# Mutations in a minibinder against a cyanobacterial DUF4136 protein

The target is a DUF4136 domain-containing protein from Cyanophyceae.

Target sequence: MQIIDFLVSVNGNAQLWGGDGQFLGVVSSNIYDVNSILNQYGFYGGQYGVFSISNPYGLYGGQWGVYSPYNPYCTYPPVIVYGNNPVIIVTRNPYAQTNGLPIIDPDLLLGVYTQLTQSPTNVNLVQAHLQTLTQASKSNAEAINRAMQISASMFR

Starting binder sequence: MLSDEEIENIIIKVLKEVFGFSDVTLLEVFPPNIFMFAAKDENGDDVMVHALAQESDDGKYLKLELGFQFFKNGRAVSVEQKYVEVKLN

Folding the sequences together gives this model.
């Protein structure tokens, strides 16, 4: 199973957790759910949200947030949890300890669920759009390749 | 059913009296009932407050989910999450 196909399959059913153990929201295309990482006004998705990876000034967002997936020096990056198990690490730190888990770029994560708000049934359109977004990220192509290799070994 | 102004005043009272914040200023109200405030902590340092407000089903309480971001030098250095119920009469 490709990592993008997995992210689509768990829409609304997996959670983002910070490296400090803080709940960072549900990975969900439902922008009206206050717990969604895409709710632009909420705690978990807002530009000023206290637990939002989209808050560039918070603990969990921006290039300098201590637990931010955008911080290339973050030693305790957030993880996606499904079925009470960590399954994917979300980080731009190329040196993060993975423990065999795949790494994805935070813009890939947000891009999957953003695209699902627009085209919920078209996986190929989602992948094409995400490839465009990942061209803007310096590490996304390598992260996708690593995620696909590890995901094929872990999730079949 | 409480108006936005009534909810705002209740939240300001809680922030001042329960949490000891000062200079509490409403910045924005977002749907559904999210209120954003600027405030100062006891040391005069900046706090950003989010409050999600919901009336209880029986109308007897206002339920508040509060998120605090404590700032130093323009960046959040610590956070807190609090749940408060305020009796309505």
């Amino acid at each position: 199973m490709q990592i993008i196909d997995f992210l689509v399959s768990v829409n609304g059913n997996a959670q983002l957790w910070g490296g400090d153990g803080q709940f960072l929201g549900v990975v969900s295309s439902n922008i009206y759910d206050v717990n969604s990482i895409l709710n632009q006004y909420g705690f978990y998705g807002g530009q000023y949200g206290v637990f939002s990876i989209s808050n560039p000034y918070g603990l969990y967002g921006g290039q300098w947030g201590v637990y931010s997936p955008y911080n290339p020096y973050c030693t305790y990056p957030p993880v996606i949890v499904y079925g009470n198990n960590p399954v994917i690490i979300v980080t731009r730190n190329p040196y993060a300890q993975t423990n065999g888990l795949p790494i994805i770029d935070p813009d890939l994560l947000l891009g999957v669920y953003t695209q699902l708000t627009q085209s919920p049934t078209n996986v190929n359109l989602v992948q094409a759009h995400l490839q465009t977004l990942t061209q803007a990220s310096k590490s996304n192509a390598e992260a996708i390749n690593r995620a696909m290799q590890i995901s094929a070994s872990m999730f079949r | 059913m409480l108006s936005d102004e009534e909810i705002e005043n209740i939240i300001i009272k809680v922030l001042k009296e329960v949490f000891g914040f000062s200079d509490v200023t409403l910045l924005e109200v977002f749907p559904p009932n999210i209120f954003m405030f600027a405030a100062k902590d006891e040391n005069g340092d900046d706090v950003m407050v989010h409050a999600l407000a919901q009336e209880s089903d029986d109308g007897k309480y206002l339920k508040l989910e509060l998120g605090f971001q404590f700032f130093k030098n323009g960046r959040a250095v610590s956070v807190e999450q609090k749940y408060v119920e305020v009796k309505l009469n």

All structures and binding effects here are model predictions, and experiments might show otherwise.

## Round 1: Phe71Tyr

Binder Phe71, on strand 4, grazes target Tyr57. Phe71Tyr brings predicted binding down from the starting design, which remains the working design. The variant cannot be placed reliably on the target, leaving the cost of the added hydroxyl unexplained.

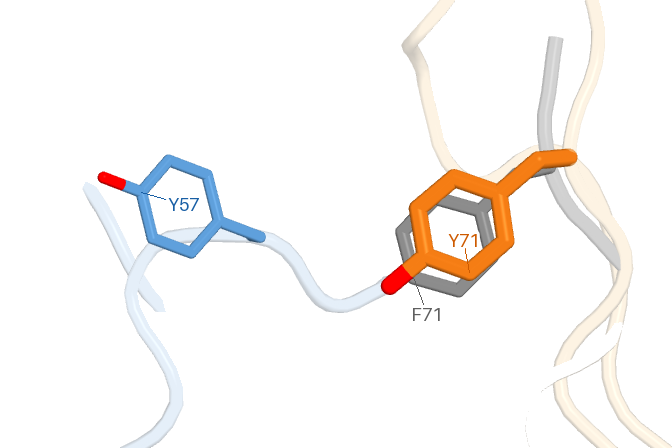
Phe71Tyr laid onto the earlier pose near target Tyr57, with the old side chain gray, the new one orange and the target blue. Only one of the repeated predictions is pictured each time, with dashes for its possible hydrogen bonds; some don't hold up in repeat predictions, and the text doesn't count them.

## Round 2: Pro32Tyr

Binder Pro32 lies in a loop without steady target contact. In the computational screen, Pro32Tyr is predicted to strengthen binding, and it joins the working design. The new ring brushes target Tyr32 and Tyr41, while binder Gln81 gains contact with target Phe43. An aromatic side chain may reach target rings that proline cannot.

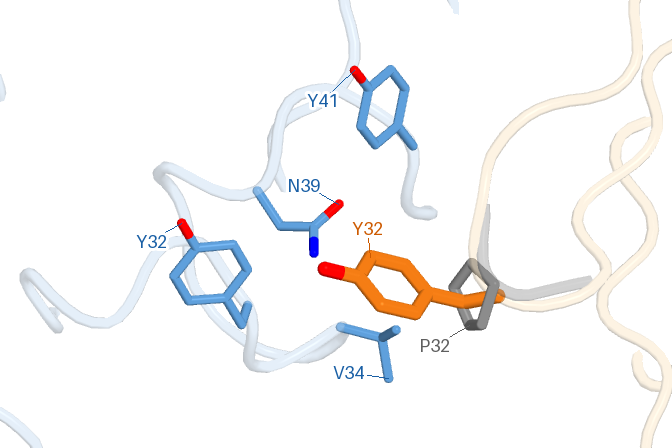
Pro32Tyr beside target Tyr32, Val34, Asn39 and Tyr41.

## Round 3: Glu65Val and Phe71Tyr

On binder strand 4, Glu65 rests against target Phe43 and Phe71 grazes target Tyr57. In silico, the double mutant's affinity declines sharply relative to the working design. Its placement is uncertain. Phe71Tyr alone costs less, hinting that valine adds harm, although that comparison spans different backgrounds.

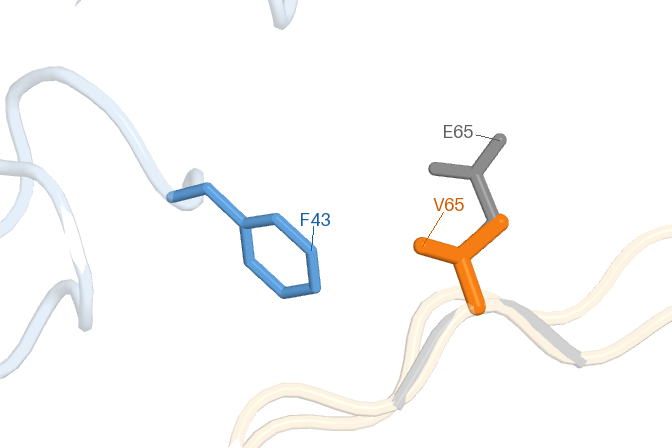
Glu65Val laid onto the earlier pose beside target Phe43.

## Round 4: Phe68Asn and Gly74Met

Binder Phe68, on strand 4, lightly touches target Val50, and binder loop residue Gly74 skims target Tyr57. For this pair, predicted binding is much lower. No dependable complex emerges. Losing an aromatic strand residue or a flexible glycine could disturb the binder's own shape.

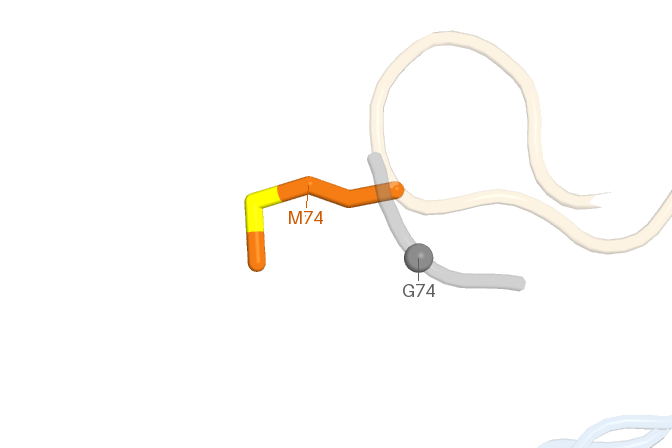
Gly74Met laid onto the earlier pose, with no target residue close enough to draw.

## Round 5: Tyr32Glu and Glu65Asp

Binder Tyr32 brushes target Tyr32 and Tyr41, and binder Glu65 meets target Phe43. Together, the mutations send predicted binding far below that of the working design. The new contacts are unresolved. Replacing the helpful ring with a charge, shortening the reach toward target Phe43, or both may be responsible.

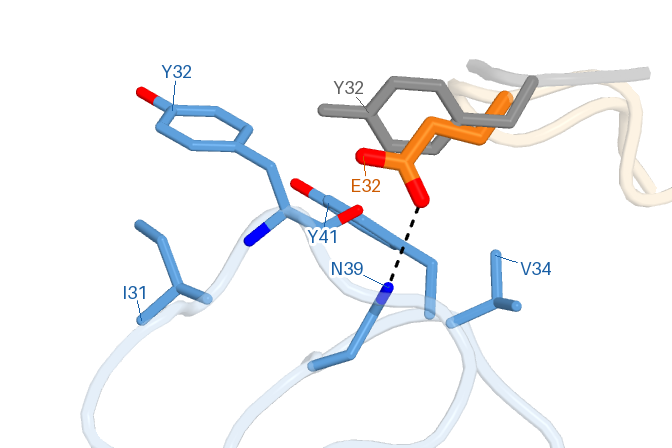
Tyr32Glu among target Ile31, Tyr32, Val34, Asn39 and Tyr41.

## Round 6: His50Trp

Binder His50, on strand 3, hydrogen-bonds to the backbone of target Tyr41 and lies against target Gly42 and Phe43. His50Trp is predicted to weaken binding greatly. The variant has no trustworthy placement, possibly because tryptophan is too bulky for this site.

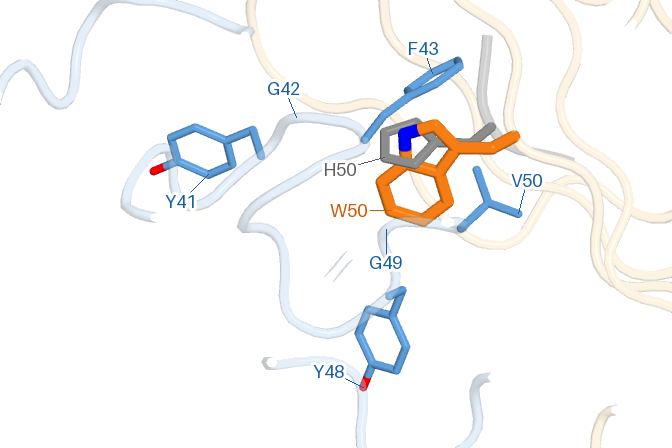
His50Trp among target Tyr41, Gly42, Phe43, Tyr48, Gly49 and Val50.

## Round 7: Phe30Ile

Binder Phe30, on strand 1, leans against target Tyr41. In silico, the Phe30Ile variant's affinity falls steeply. Its binding geometry is unclear, but because isoleucine is also hydrophobic, the loss suggests that the ring's size or flat face matters.

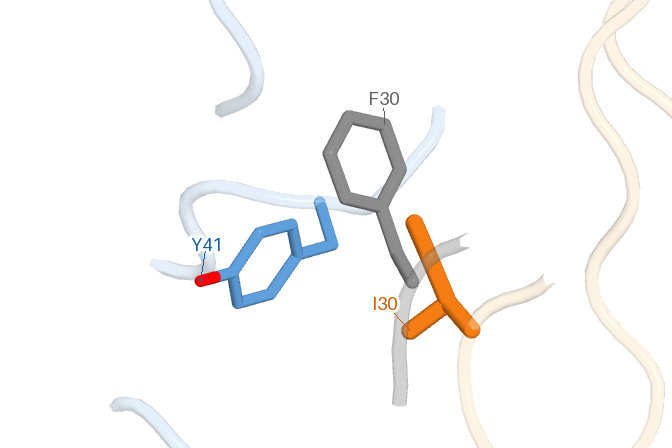
Phe30Ile beside target Tyr41.

## Round 8: Gln69Leu

Binder Gln69, on strand 4, contacts target Val50 and hydrogen-bonds to target Asn55 and the backbone of target Tyr48. For Gln69Leu, computed binding is far lower. No reliable pose results. Leucine's side chain cannot form hydrogen bonds, a plausible source of the loss.

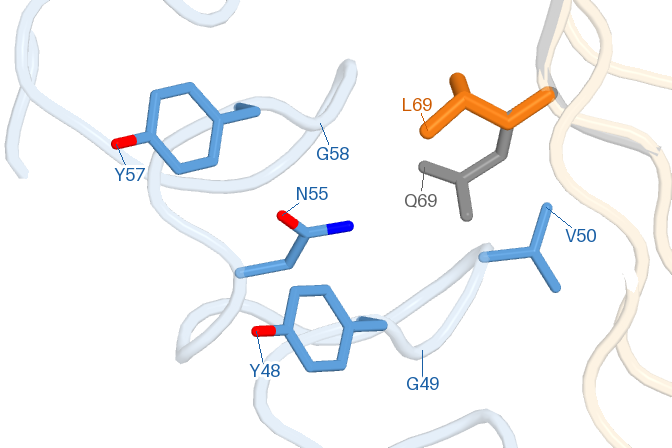
Gln69Leu laid onto the earlier pose near target Tyr48, Val50 and Asn55.

## Round 9: Met36Ala

Binder Met36, on strand 2, sits against target Tyr48. Met36Ala drives predicted binding sharply down from the working design. The complex is poorly defined, but alanine is probably too short to cover the target ring as methionine does.

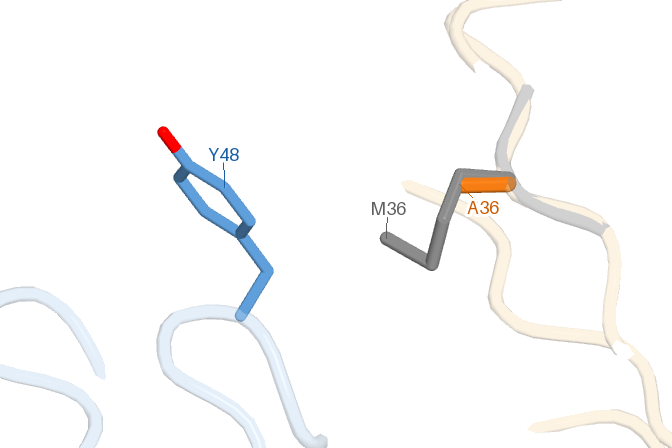
Met36Ala laid onto the earlier pose beside target Tyr48.

## Round 10: Phe68Tyr and Gln69Tyr

Binder Phe68 grazes target Val50, while binder Gln69 engages target Tyr48, Val50 and Asn55. The screen predicts that the two tyrosines weaken binding severely. Their contacts cannot be assigned. A ring may crowd the glutamine's site, although neither mutation is tested alone.

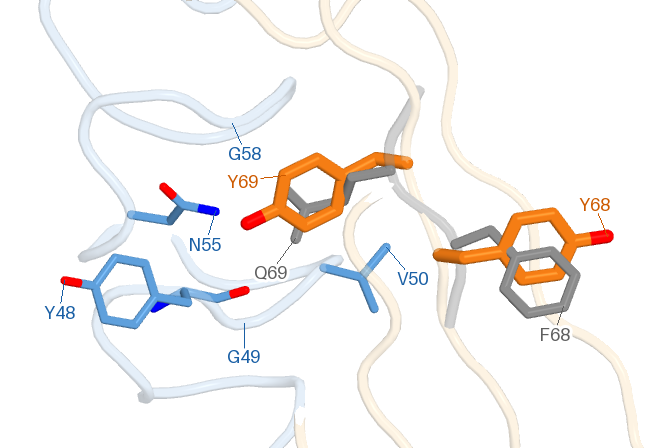
Gln69Tyr and Phe68Tyr laid onto the earlier pose near target Tyr48, Val50 and Asn55.

## Round 11: Leu52Asn

Binder Leu52, on strand 3, presses against target Phe43. In silico, the Leu52Asn variant's affinity declines relative to the working design. Asparagine keeps only a glancing contact with that ring, suggesting that a polar amide substitutes poorly for leucine's hydrophobic surface.

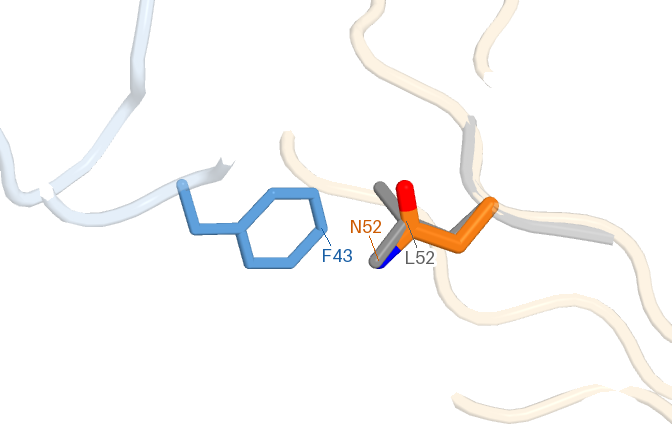
Leu52Asn beside target Phe43, with the old binder laid onto the new pose.

## Round 12: Phe30Ala and Gln69Ser

Binder Phe30 meets target Tyr41, and binder Gln69 bridges target Tyr48 and Asn55. For the double mutant, modelled binding is much lower. The binder finds no well-defined position. Both side chains shrink, so lost ring packing, lost polar reach or both could contribute.

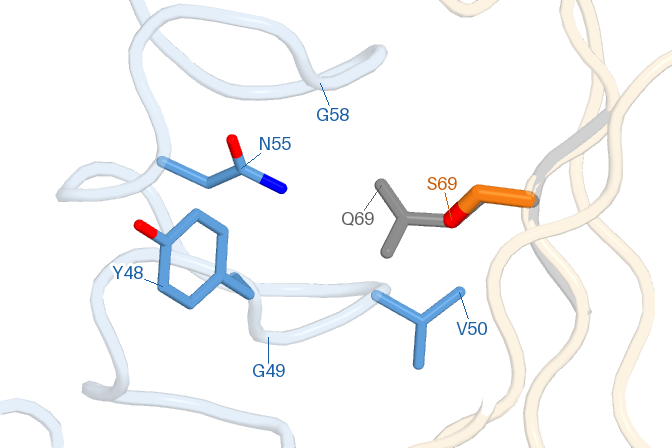
Gln69Ser laid onto the earlier pose near target Tyr48, Val50 and Asn55.

## Round 13: Ile34Gln and Gln69Asn

Binder Ile34, on strand 2, contacts target Tyr41, while binder Gln69 bonds to target Tyr48 and Asn55. These mutations take predicted binding far down. The resulting pose is unreliable. Asparagine's amide may fall short of its partners, and glutamine may suit the target ring less than isoleucine does, but the effects cannot be separated.

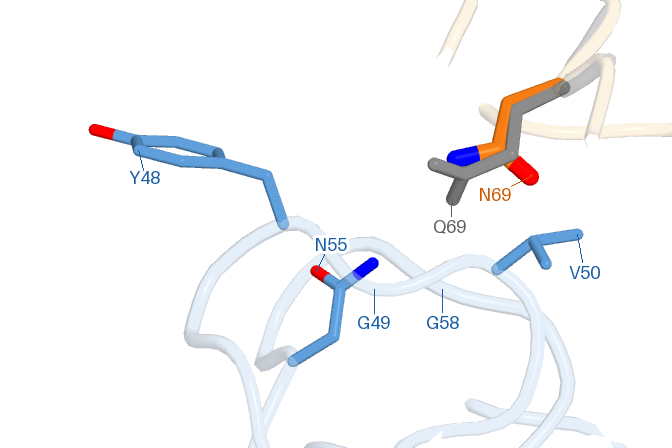
Gln69Asn laid onto the earlier pose near target Tyr48, Val50 and Asn55.

## Round 14: His50Glu

Binder His50 touches target Gly42 and Phe43 and bonds to the backbone of target Tyr41. His50Glu is predicted to strengthen binding, and it joins Pro32Tyr in the working design.

Glutamate retains the contact with target Phe43 but hydrogen-bonds to the backbone of target Val50 instead. Binder Tyr32 gains packing against target Val34, and binder Gln81 loses target Phe43. A slender, flexible side chain probably fits beside the ring while offering its carboxylate to a backbone NH.

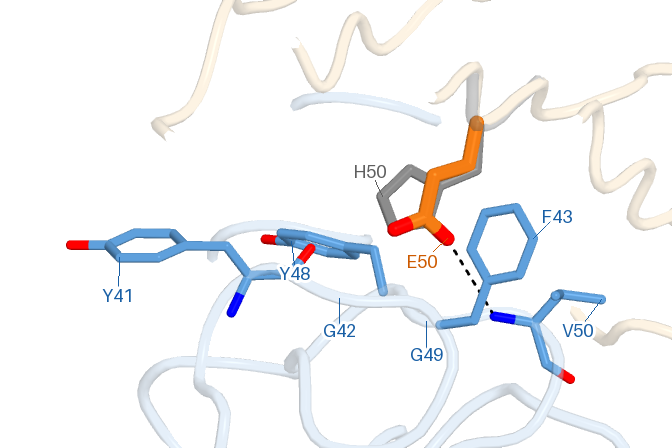
His50Glu near target Tyr41, Phe43 and Val50, with the old binder laid onto the new pose.

## Round 15: Glu28Gln and Phe71Asp

Binder Glu28, on strand 1, has no persistent target contact, and binder Phe71 skims target Tyr57. In silico, this variant's affinity drops far below that of the updated working design. No credible arrangement emerges. Exchanging a ring for a charge is the more drastic change, but either mutation could be responsible.

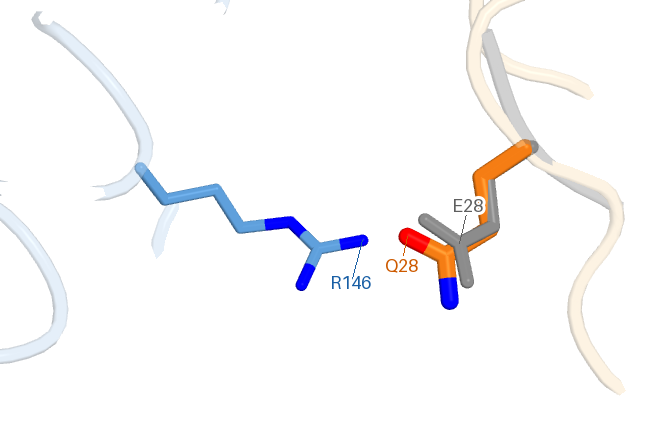
Glu28Gln laid onto the earlier pose near target Arg146.

## Round 16: Glu28Trp

Binder Glu28, which lacks a steady target partner, now changes alone. For Glu28Trp, predicted binding is much lower. The variant's placement is uncertain, and the contacts do not explain the loss.

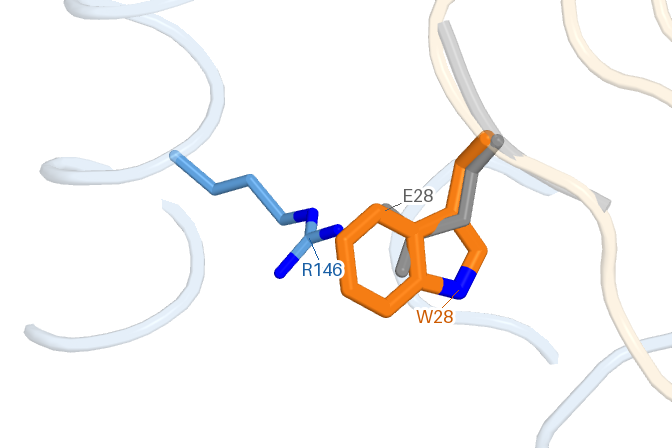
Glu28Trp laid onto the earlier pose near target Arg146.

## Round 17: Gly67Ala and Ala76Pro

Binder Gly67, on strand 4, just reaches target Phe43 and Val50. Binder Ala76, on strand 5, contacts target Gly58 and shares a backbone hydrogen bond with target Tyr57. The pair sends predicted binding sharply up, and both mutations enter the working design.

Binder Ala67 nestles against target Phe43, Val50 and Phe51. Binder Pro76 lies against target Gly58 and Leu59, without the earlier hydrogen bond. Binder Glu50, Leu52 and Val79 gain packing with target Val50, Val34 and Tyr60, respectively. Meanwhile, binder Ile34 loses target Tyr41, and target Tyr48 loses its contact with binder Met48 and its bond to binder Gln69.

The alanine methyl may fill a hydrophobic gap, while proline may add nonpolar surface and rigidity. Neither can be credited alone.

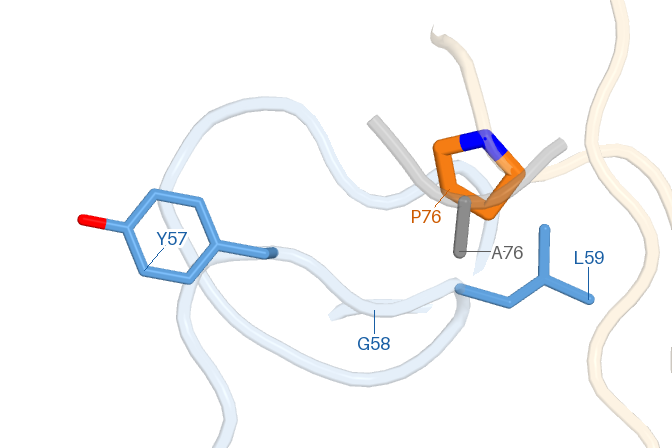
Ala76Pro beside target Tyr57, Gly58 and Leu59.

## Round 18: Pro31Glu

Binder Pro31, on strand 1, rests on target Tyr41. Pro31Glu is predicted to weaken binding and is not kept. Glutamate still contacts the same residue, so proline's rigid, nonpolar ring may simply be the better match for tyrosine.

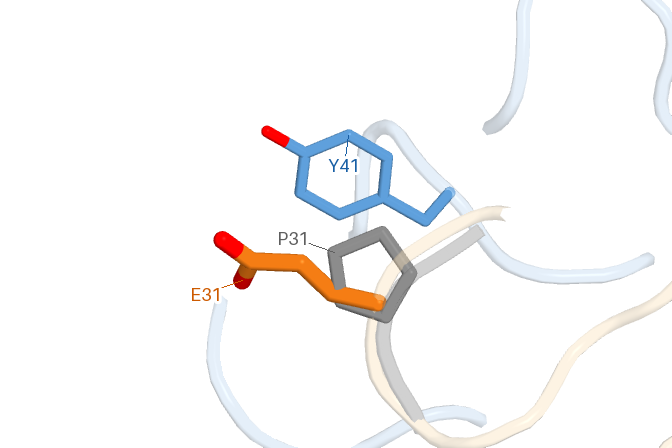
Pro31Glu beside target Tyr41.

## Final design: Pro32Tyr, His50Glu, Gly67Ala and Ala76Pro

The best design carries these four mutations. It is predicted to bind far better than the starting design, with a confidently modelled interface.

Final binder sequence: MLSDEEIENIIIKVLKEVFGFSDVTLLEVFPYNIFMFAAKDENGDDVMVEALAQESDDGKYLKLELAFQFFKNGRPVSVEQKYVEVKLN

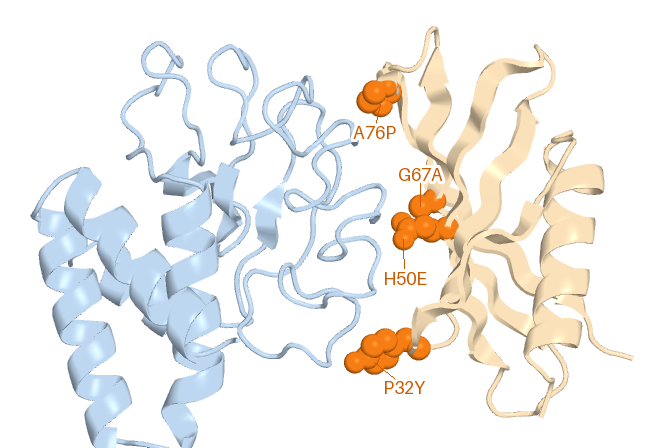
The final complex, with the target pale blue, the binder pale orange and side chains that differ from the start as orange spheres.

## What the predictions favor

The predictions favor binder strands that lay closely fitting side chains against the target's aromatic-rich loops. Around target Phe43, Val50 and Phe51, this means a small Ala67 with hydrophobic Leu52 and Val79 on the binder. Binder Pro76, favored together with Ala67, extends the packing to target Gly58 and Leu59. Target Tyr41 appears to prefer rings, supplied by binder Phe30, Pro31 and Tyr32, while target Tyr48 favors the long nonpolar side chain of binder Met36.

Polar positions appear to need reach without bulk. In the final model, binder Glu50 and Gln69 hydrogen-bond to the backbones of target Val50 and Leu59, respectively. Binder Glu65 bonds to target Tyr44, and binder Gln81 to target Gln22 and Tyr44. The roles of binder Val79 and Gln81 rest on contacts alone, since neither is mutated.

On the binder, the predictions disfavor tryptophan at 28 or 50, ring removal at 30 or 31, truncation of Met36, a polar replacement for Leu52 and an added hydroxyl on Phe71. Every variant that replaces Gln69, alone or with another mutation, is predicted to bind far more weakly.